Q: The target is the small subunit of nitrite reductase (NADH) from Actinomycetes: MTLLHDICVWTNACAYDHLLPGRGVGVLLDDGSQAALFRLDDGSLYAVGNVDPFSGAAVMSRGIVGDRAGRVTVQSPILKQAFSLEDGSCLDDPAVSVPVYAVRVTADGLVQVGRDFQERIA

The starting binder is a nanobody, numbered sequentially along its chain: QVQLVESGGGSVQAGGSLRLSCAASGYTLSNYIVAWFRQAPGKGDERVAVINTLFGVTNYADSVKGRFTISQDNAKNTVYLQMNSLKPEDTALYYCASDPNNSGSSGKTNWGQGTQVTVSS

Predicted structure:
Amino acid sequence: MTLLHDICVWTNACAYDHLLPGRGVGVLLDDGSQAALFRLDDGSLYAVGNVDPFSGAAVMSRGIVGDRAGRVTVQSPILKQAFSLEDGSCLDDPAVSVPVYAVRVTADGLVQVGRDFQERIA
Amino acid sequence: QVQLVESGGGSVQAGGSLRLSCAASGYTLSNYIVAWFRQAPGKGDERVAVINTLFGVTNYADSVKGRFTISQDNAKNTVYLQMNSLKPEDTALYYCASDPNNSGSSGKTNWGQGTQVTVSS
Repeated sequence: MTLLHDICVWTNACAYDHLLPGRGVGVLLDDGSQAALFRLDDGSLYAVGNVDPFSGAAVMSRGIVGDRAGRVTVQSPILKQAFSLEDGSCLDDPAVSVPVYAVRVTADGLVQVGRDFQERIA
Repeated sequence: QVQLVESGGGSVQAGGSLRLSCAASGYTLSNYIVAWFRQAPGKGDERVAVINTLFGVTNYADSVKGRFTISQDNAKNTVYLQMNSLKPEDTALYYCASDPNNSGSSGKTNWGQGTQVTVSS
């Protein structure tokens, strides 16, 4: 009997203390994906895709972190659309989203960004 | 409709080689992350190799680096895992998965059913 389960593959990003609140860094995952990793003022971490879906440029890590109607966001530095850091949805166009990545901090203070491969098998 | 199908598994003596295939139907693998995983009895799943079919980026688990090679053949819509210098520890169910490049953790993963590899001492 095969059980359904998620598999998460983690890439090391950086030490937690190297992240600046309100700022993003680019993270190249070992599968070639580019994530934008953000630390907020309350210490929470989020990671979304670094490619701006409107411009095609890998620039979201340089975006402006903010809040819109109680939702934490990043605004593209080029075309200014805002994206939820929680689910990746574009607040300015509901048909558009960016990918979301998992984030964790190890006991040694290392931030890791993860890709979940969704549930496998019957 | 959409499927990934593995083939090429089997039994082999230690030191031998096998080539696994991961063939897609119902979609084209040209803009995907394709990974090979393995599950040994009593152990968790391990990603052994990954290829980004758009950028050509490849990476390997330390346990297989230098022995396994992942590659793609776009004309056959297939990703391969060449496994050389096989060890008994490589015995596992090998299965492939594809995720769209721009999907992150929220993308729809397509999974194969797996192909058994058994390496005898």

A: All structures and outcomes discussed here are computed predictions, and none is a laboratory measurement.

Q: The first round is Thr109Tyr in the binder's CDR3. The threonine rests against target Phe117 and hydrogen-bonds to the backbone of Gln118. What happens?

A: The mutation is predicted to destabilize the complex greatly, leaving no reliable binding pose. A large ring probably cannot fit where the small threonine does, or reproduce its hydrogen bond. The starting design remains the running best.

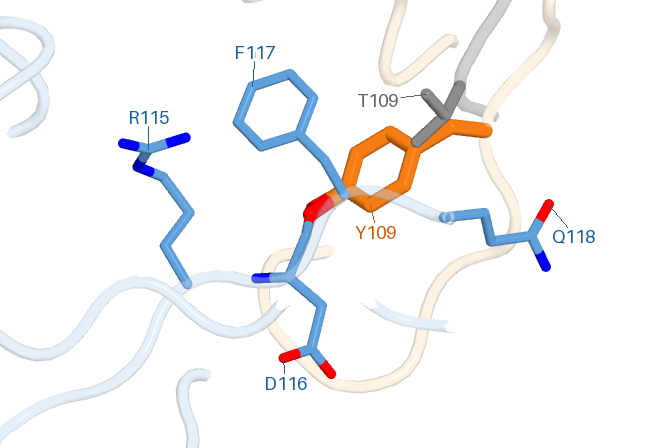
Thr109Tyr beside target Phe117 and Gln118, with the old side chain in gray, the new one in orange and target residues in blue. In every panel, a dashed line is a polar contact in that particular model; only those that persist from model to model count as bonds in the text.

Q: Next is Asp99Gln, also in CDR3. The aspartate forms a salt bridge with target Arg115 and contacts Phe117.

A: This is predicted to stabilize the complex, and it becomes the running best. Gln99 lies along Arg115, hydrogen-bonds to it and reaches the backbone of target Asp116. A longer, neutral amide can both donate and accept hydrogen bonds, which may outweigh the lost salt bridge. Elsewhere, binder Ser105 loses a backbone bond to target Val100, and binder Asn59 no longer nestles against target Asp30.

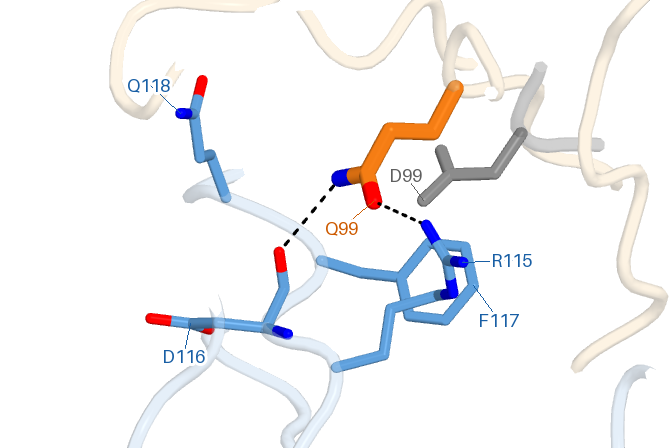
Asp99Gln with target Arg115, Asp116 and Phe117.

Q: Binder Asn59, in CDR2, still hydrogen-bonds to the backbone of target Asp30. What does Asn59Lys do?

A: A large destabilization is predicted, and the binder's placement becomes uncertain. Lysine might seem a good partner for an aspartate, but the existing bond is to the backbone, and a short amide probably suits that distance better. Asn59 stays.

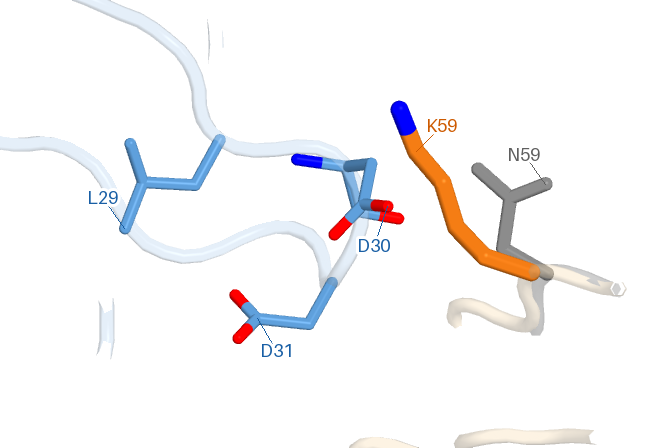
Asn59Lys, laid onto the earlier pose, near target Asp30 and Asp31.

Q: What about Ser106Asp? This CDR3 serine makes no consistent contact with the target.

A: It is predicted to destabilize the complex severely, with no trustworthy pose, so the serine is kept. The contacts do not explain this, though an effect on the loop's shape is possible.

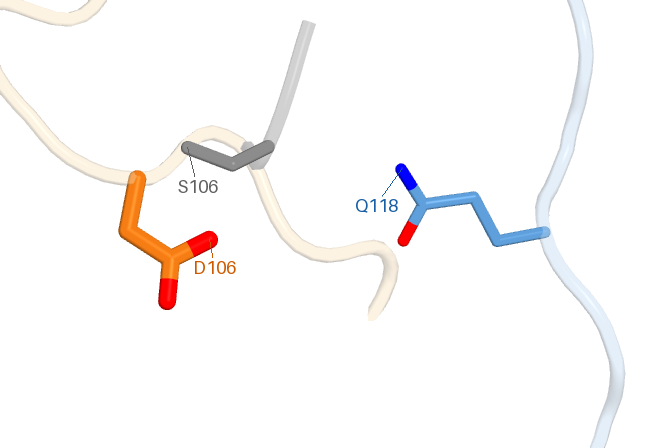
Ser106Asp, laid onto the earlier pose, with target Gln118.

Q: Nearby in CDR3, Lys108 only grazes target Gln118. How does Lys108Ser fare?

A: The predicted destabilization is large, and no dependable arrangement emerges. So faint a contact hardly accounts for that. The lysine, which is retained, may support the loop or offset the target's negative charge.

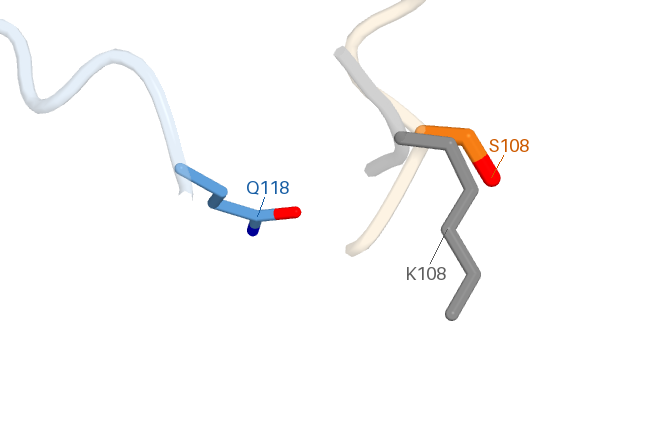
Lys108Ser, laid onto the earlier pose, with target Gln118.

Q: In CDR1, binder Ile33 sits against target Asp31, Arg115 and Phe117. What comes of Ile33Glu?

A: Glutamate is predicted to destabilize the complex strongly, and the pose is unresolved. Although it could in principle pair with Arg115, it removes a compact hydrophobic side chain and brings negative charge toward Asp31. Both may cost something, and the mutation is dropped.

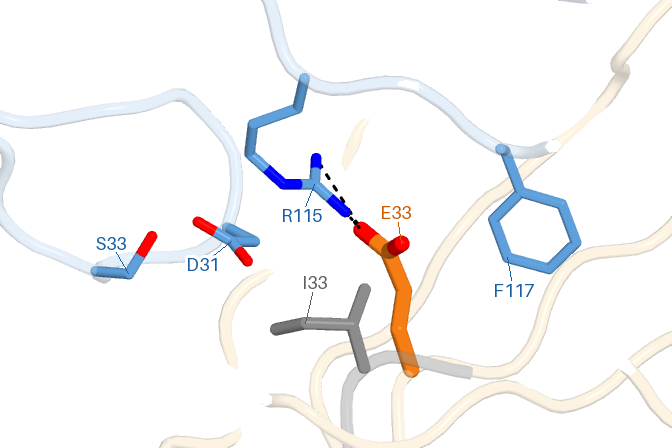
Ile33Glu among target Asp31, Arg115 and Phe117.

Q: And Ile33Met, replacing the same isoleucine against the same target residues?

A: Again the prediction is a strongly destabilized complex with no credible pose. Methionine is hydrophobic and uncharged, so charge cannot be the whole story here. The site seems to need isoleucine's short, branched shape, and Ile33 remains.

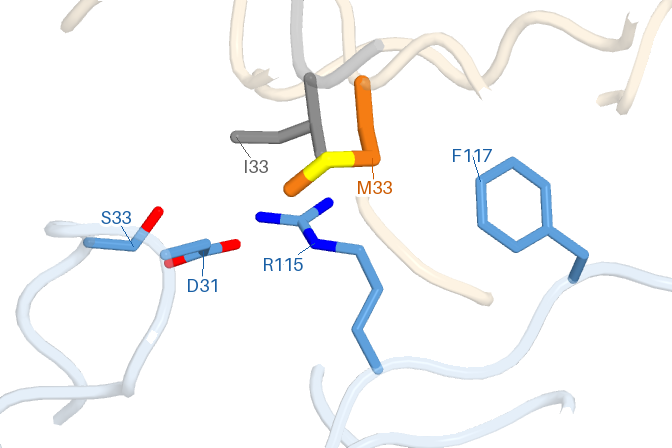
Ile33Met among target Asp31, Arg115 and Phe117.

Q: Phe55, in the binder's CDR2, just brushes target Gly32. What does Phe55Asp bring?

A: It is predicted to destabilize the complex greatly, and the binder finds no clear position. The light contact says little about why. An acid may be unwelcome near target Asp30 and Asp31, or the ring may help shape CDR2. The running best is unchanged.

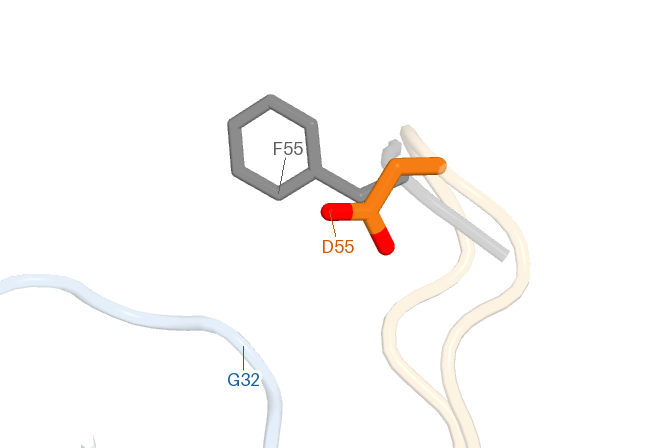
Phe55Asp, laid onto the earlier pose, beside target Gly32.

Q: Also in CDR2, Asn52 hydrogen-bonds to the backbone of target Asp31. How does Asn52His compare?

A: Histidine is predicted to destabilize the complex sharply, with no reliable pose. It can form hydrogen bonds, but its bulkier ring probably cannot put a donor where the amide does. The asparagine stays.

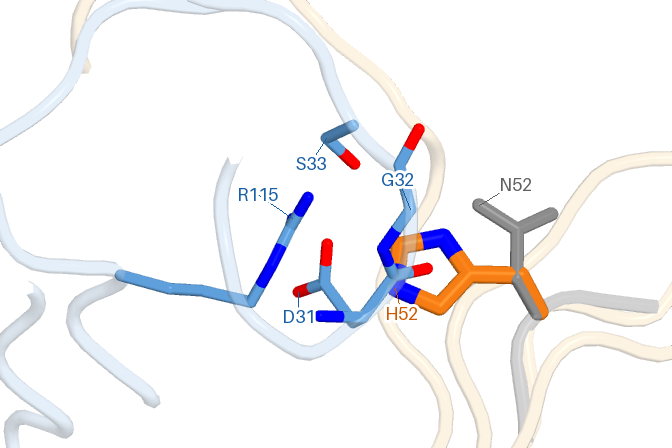
Asn52His, laid onto the earlier pose, near target Asp31, Gly32 and Ser33.

Q: This round combines Gln99Glu and Ser103Gly in CDR3. Gln99 contacts target Arg115 and hydrogen-bonds to it and to the Asp116 backbone, while Ser103 skims target Ser97 through Val100.

A: Together they are predicted to destabilize the complex severely, leaving its geometry uncertain, and neither is kept. Glutamate lacks the amide's hydrogen-bond donor, as the original aspartate does, and glycine could loosen the loop. Either or both may be responsible.

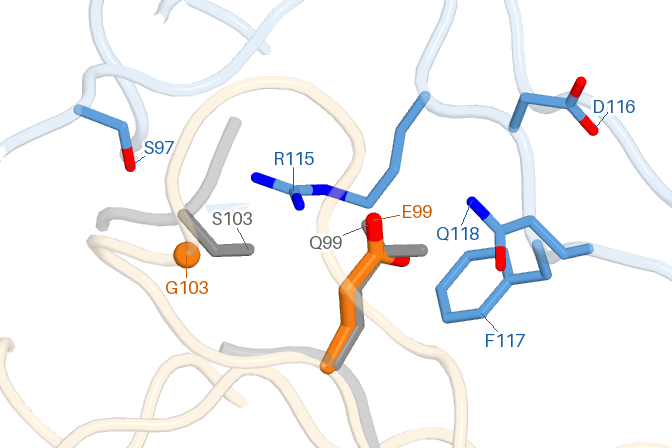
Gln99Glu and Ser103Gly, laid onto the earlier pose, with target Ser97, Arg115 and Asp116.

Q: CDR3 Gly104 lightly touches target Asp87 and Ser97 through Val100. What follows from Gly104Tyr?

A: A large loss of stability is predicted for the complex, with no convincing pose. There may be no room for a ring, or the loop may need a backbone bend that glycine makes easily. Gly104 is retained.

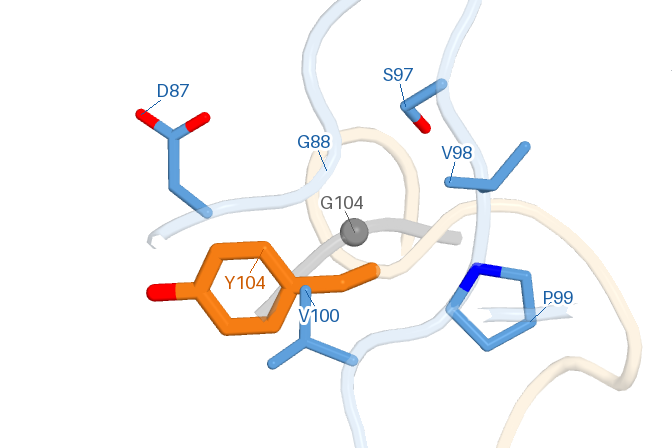
Gly104Tyr, laid onto the earlier pose, near target Asp87 and Ser97 through Val100.

Q: Next door is Ser103Tyr, replacing the CDR3 serine that skims target Ser97 through Val100.

A: The tyrosine is predicted to stabilize the complex and joins Gln99 in the running best. It touches the same stretch lightly and extends to target Ala95, while binder Asn59 settles back against target Asp30. The ring may cover the nonpolar surface around target Val98 and Pro99, though such light contacts only partly explain the gain.

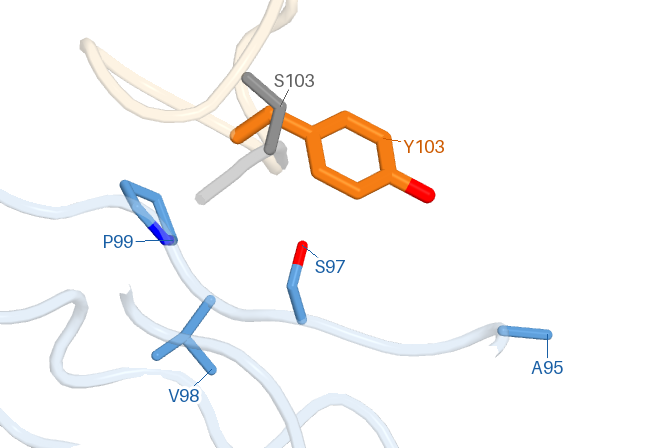
Ser103Tyr with target Ala95, Ser97, Val98 and Pro99.

Q: Now Phe55Tyr in CDR2 comes with Asn101Glu in CDR3. Phe55 brushes target Gly32, and Asn101 has only faint contact with target Ser33 and Pro99.

A: The pair is predicted to stabilize the complex, so both enter the running best. Tyr55 keeps an aromatic ring and the same light touch on Gly32, and Glu101 hydrogen-bonds to Ser33. Glutamate's extra reach is a plausible reason, but neither mutation appears alone, so the credit cannot be divided.

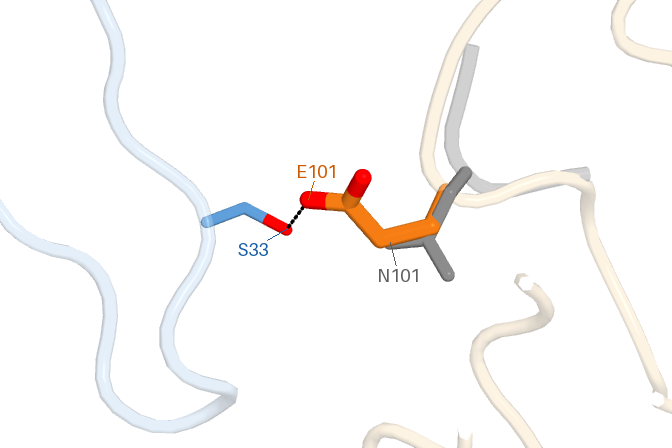
Asn101Glu beside target Ser33.

Q: In this design, CDR1 Ile33 lies against target Asp31 and Arg115. What is the effect of Ile33Tyr?

A: It is predicted to destabilize the complex greatly and is not carried forward. Tyr33 keeps those contacts and adds target Phe117, while binder Asn52 and Tyr55 draw closer to target Asp31 through Ser33. However, binder Ala35 and Ala97 lose contact with Phe117, and Asn59 is no longer snug against target Asp30. The ring seems to wedge in at its neighbors' expense. As with glutamate and methionine, the likely problem is a poorer fit than isoleucine's.

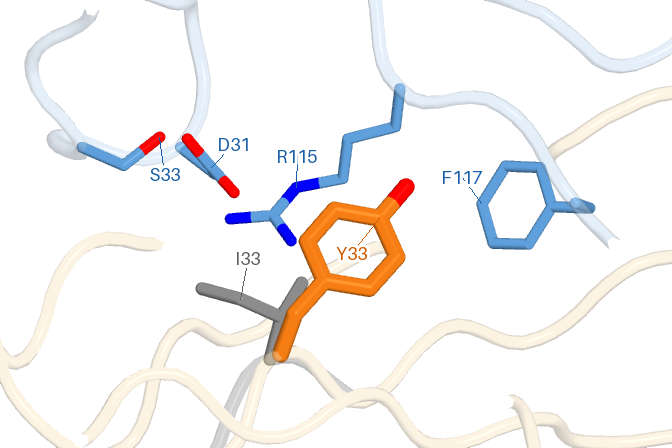
Ile33Tyr among target Asp31, Ser33, Arg115 and Phe117.

Q: What about Asn52Tyr, at the CDR2 asparagine that hydrogen-bonds to the backbone of target Asp31?

A: The complex is predicted to be greatly destabilized, without a well-defined pose. Like histidine, tyrosine is probably too bulky to preserve that close backbone bond. Asn52 is kept.

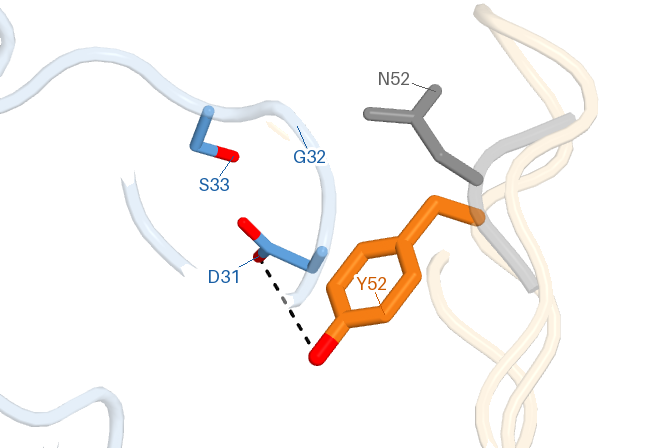
Asn52Tyr near target Asp31, Gly32 and Ser33.

Q: Thr58, in CDR2, has no lasting contact with the target. What does Thr58Arg do?

A: Predicted stability is essentially unchanged. The arginine makes no lasting contact either, probably because this position faces away from the target. The running best keeps its threonine.

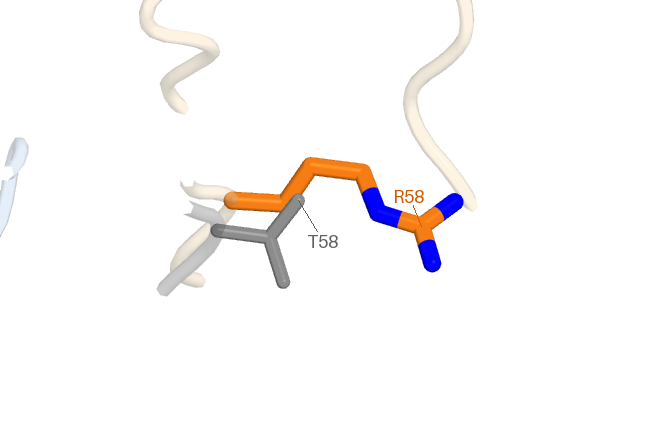
Thr58Arg, with no target residue close enough to be drawn.

Q: Which design is best overall?

A: The one carrying Phe55Tyr, Asp99Gln, Asn101Glu and Ser103Tyr. It is predicted to form a much more stable complex than the starting design, and its interface is modelled with confidence.

Its sequence is: QVQLVESGGGSVQAGGSLRLSCAASGYTLSNYIVAWFRQAPGKGDERVAVINTLYGVTNYADSVKGRFTISQDNAKNTVYLQMNSLKPEDTALYYCASQPENYGSSGKTNWGQGTQVTVSS

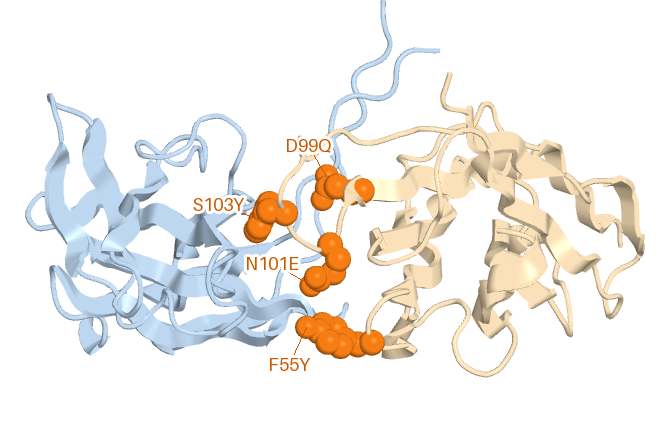
The final complex, with the target in pale blue, the binder in pale orange and the side chains that differ from the start as orange spheres.

Q: What does this target want from a binder?

A: The predictions favor a close-fitting, largely nonpolar surface around target Phe117, supplied by binder Ala35, Phe37, Ala97, Thr109 and Trp111. The framework contributes further: Trp111 runs along target Gln118 through Arg120, Asp45 hydrogen-bonds to target His5, and Arg47 forms a salt bridge with target Asp30. Of these binder positions only 109 is varied, so the others rest on modelled contacts alone.

At target Asp30 and Asp31, the predictions favor short amides at binder positions 52 and 59 to bond with the backbone, and a branched isoleucine at 33. Beside target Arg115 and Asp116, neutral glutamine at 99 is preferred to aspartate. Tyrosine suits 103, which in the final design lies against target Ser97, Val98 and Pro99. Glutamate at 101, reaching target Ser33, and tyrosine at 55 are supported only as a pair.

The predictions disfavor longer or bulkier side chains at binder positions 33, 52, 59, 104 and 109, aspartate at 55 or 106, and serine in place of Lys108. Several of those positions have little or no contact with the target, so a light touch is no guarantee that a residue is free to change.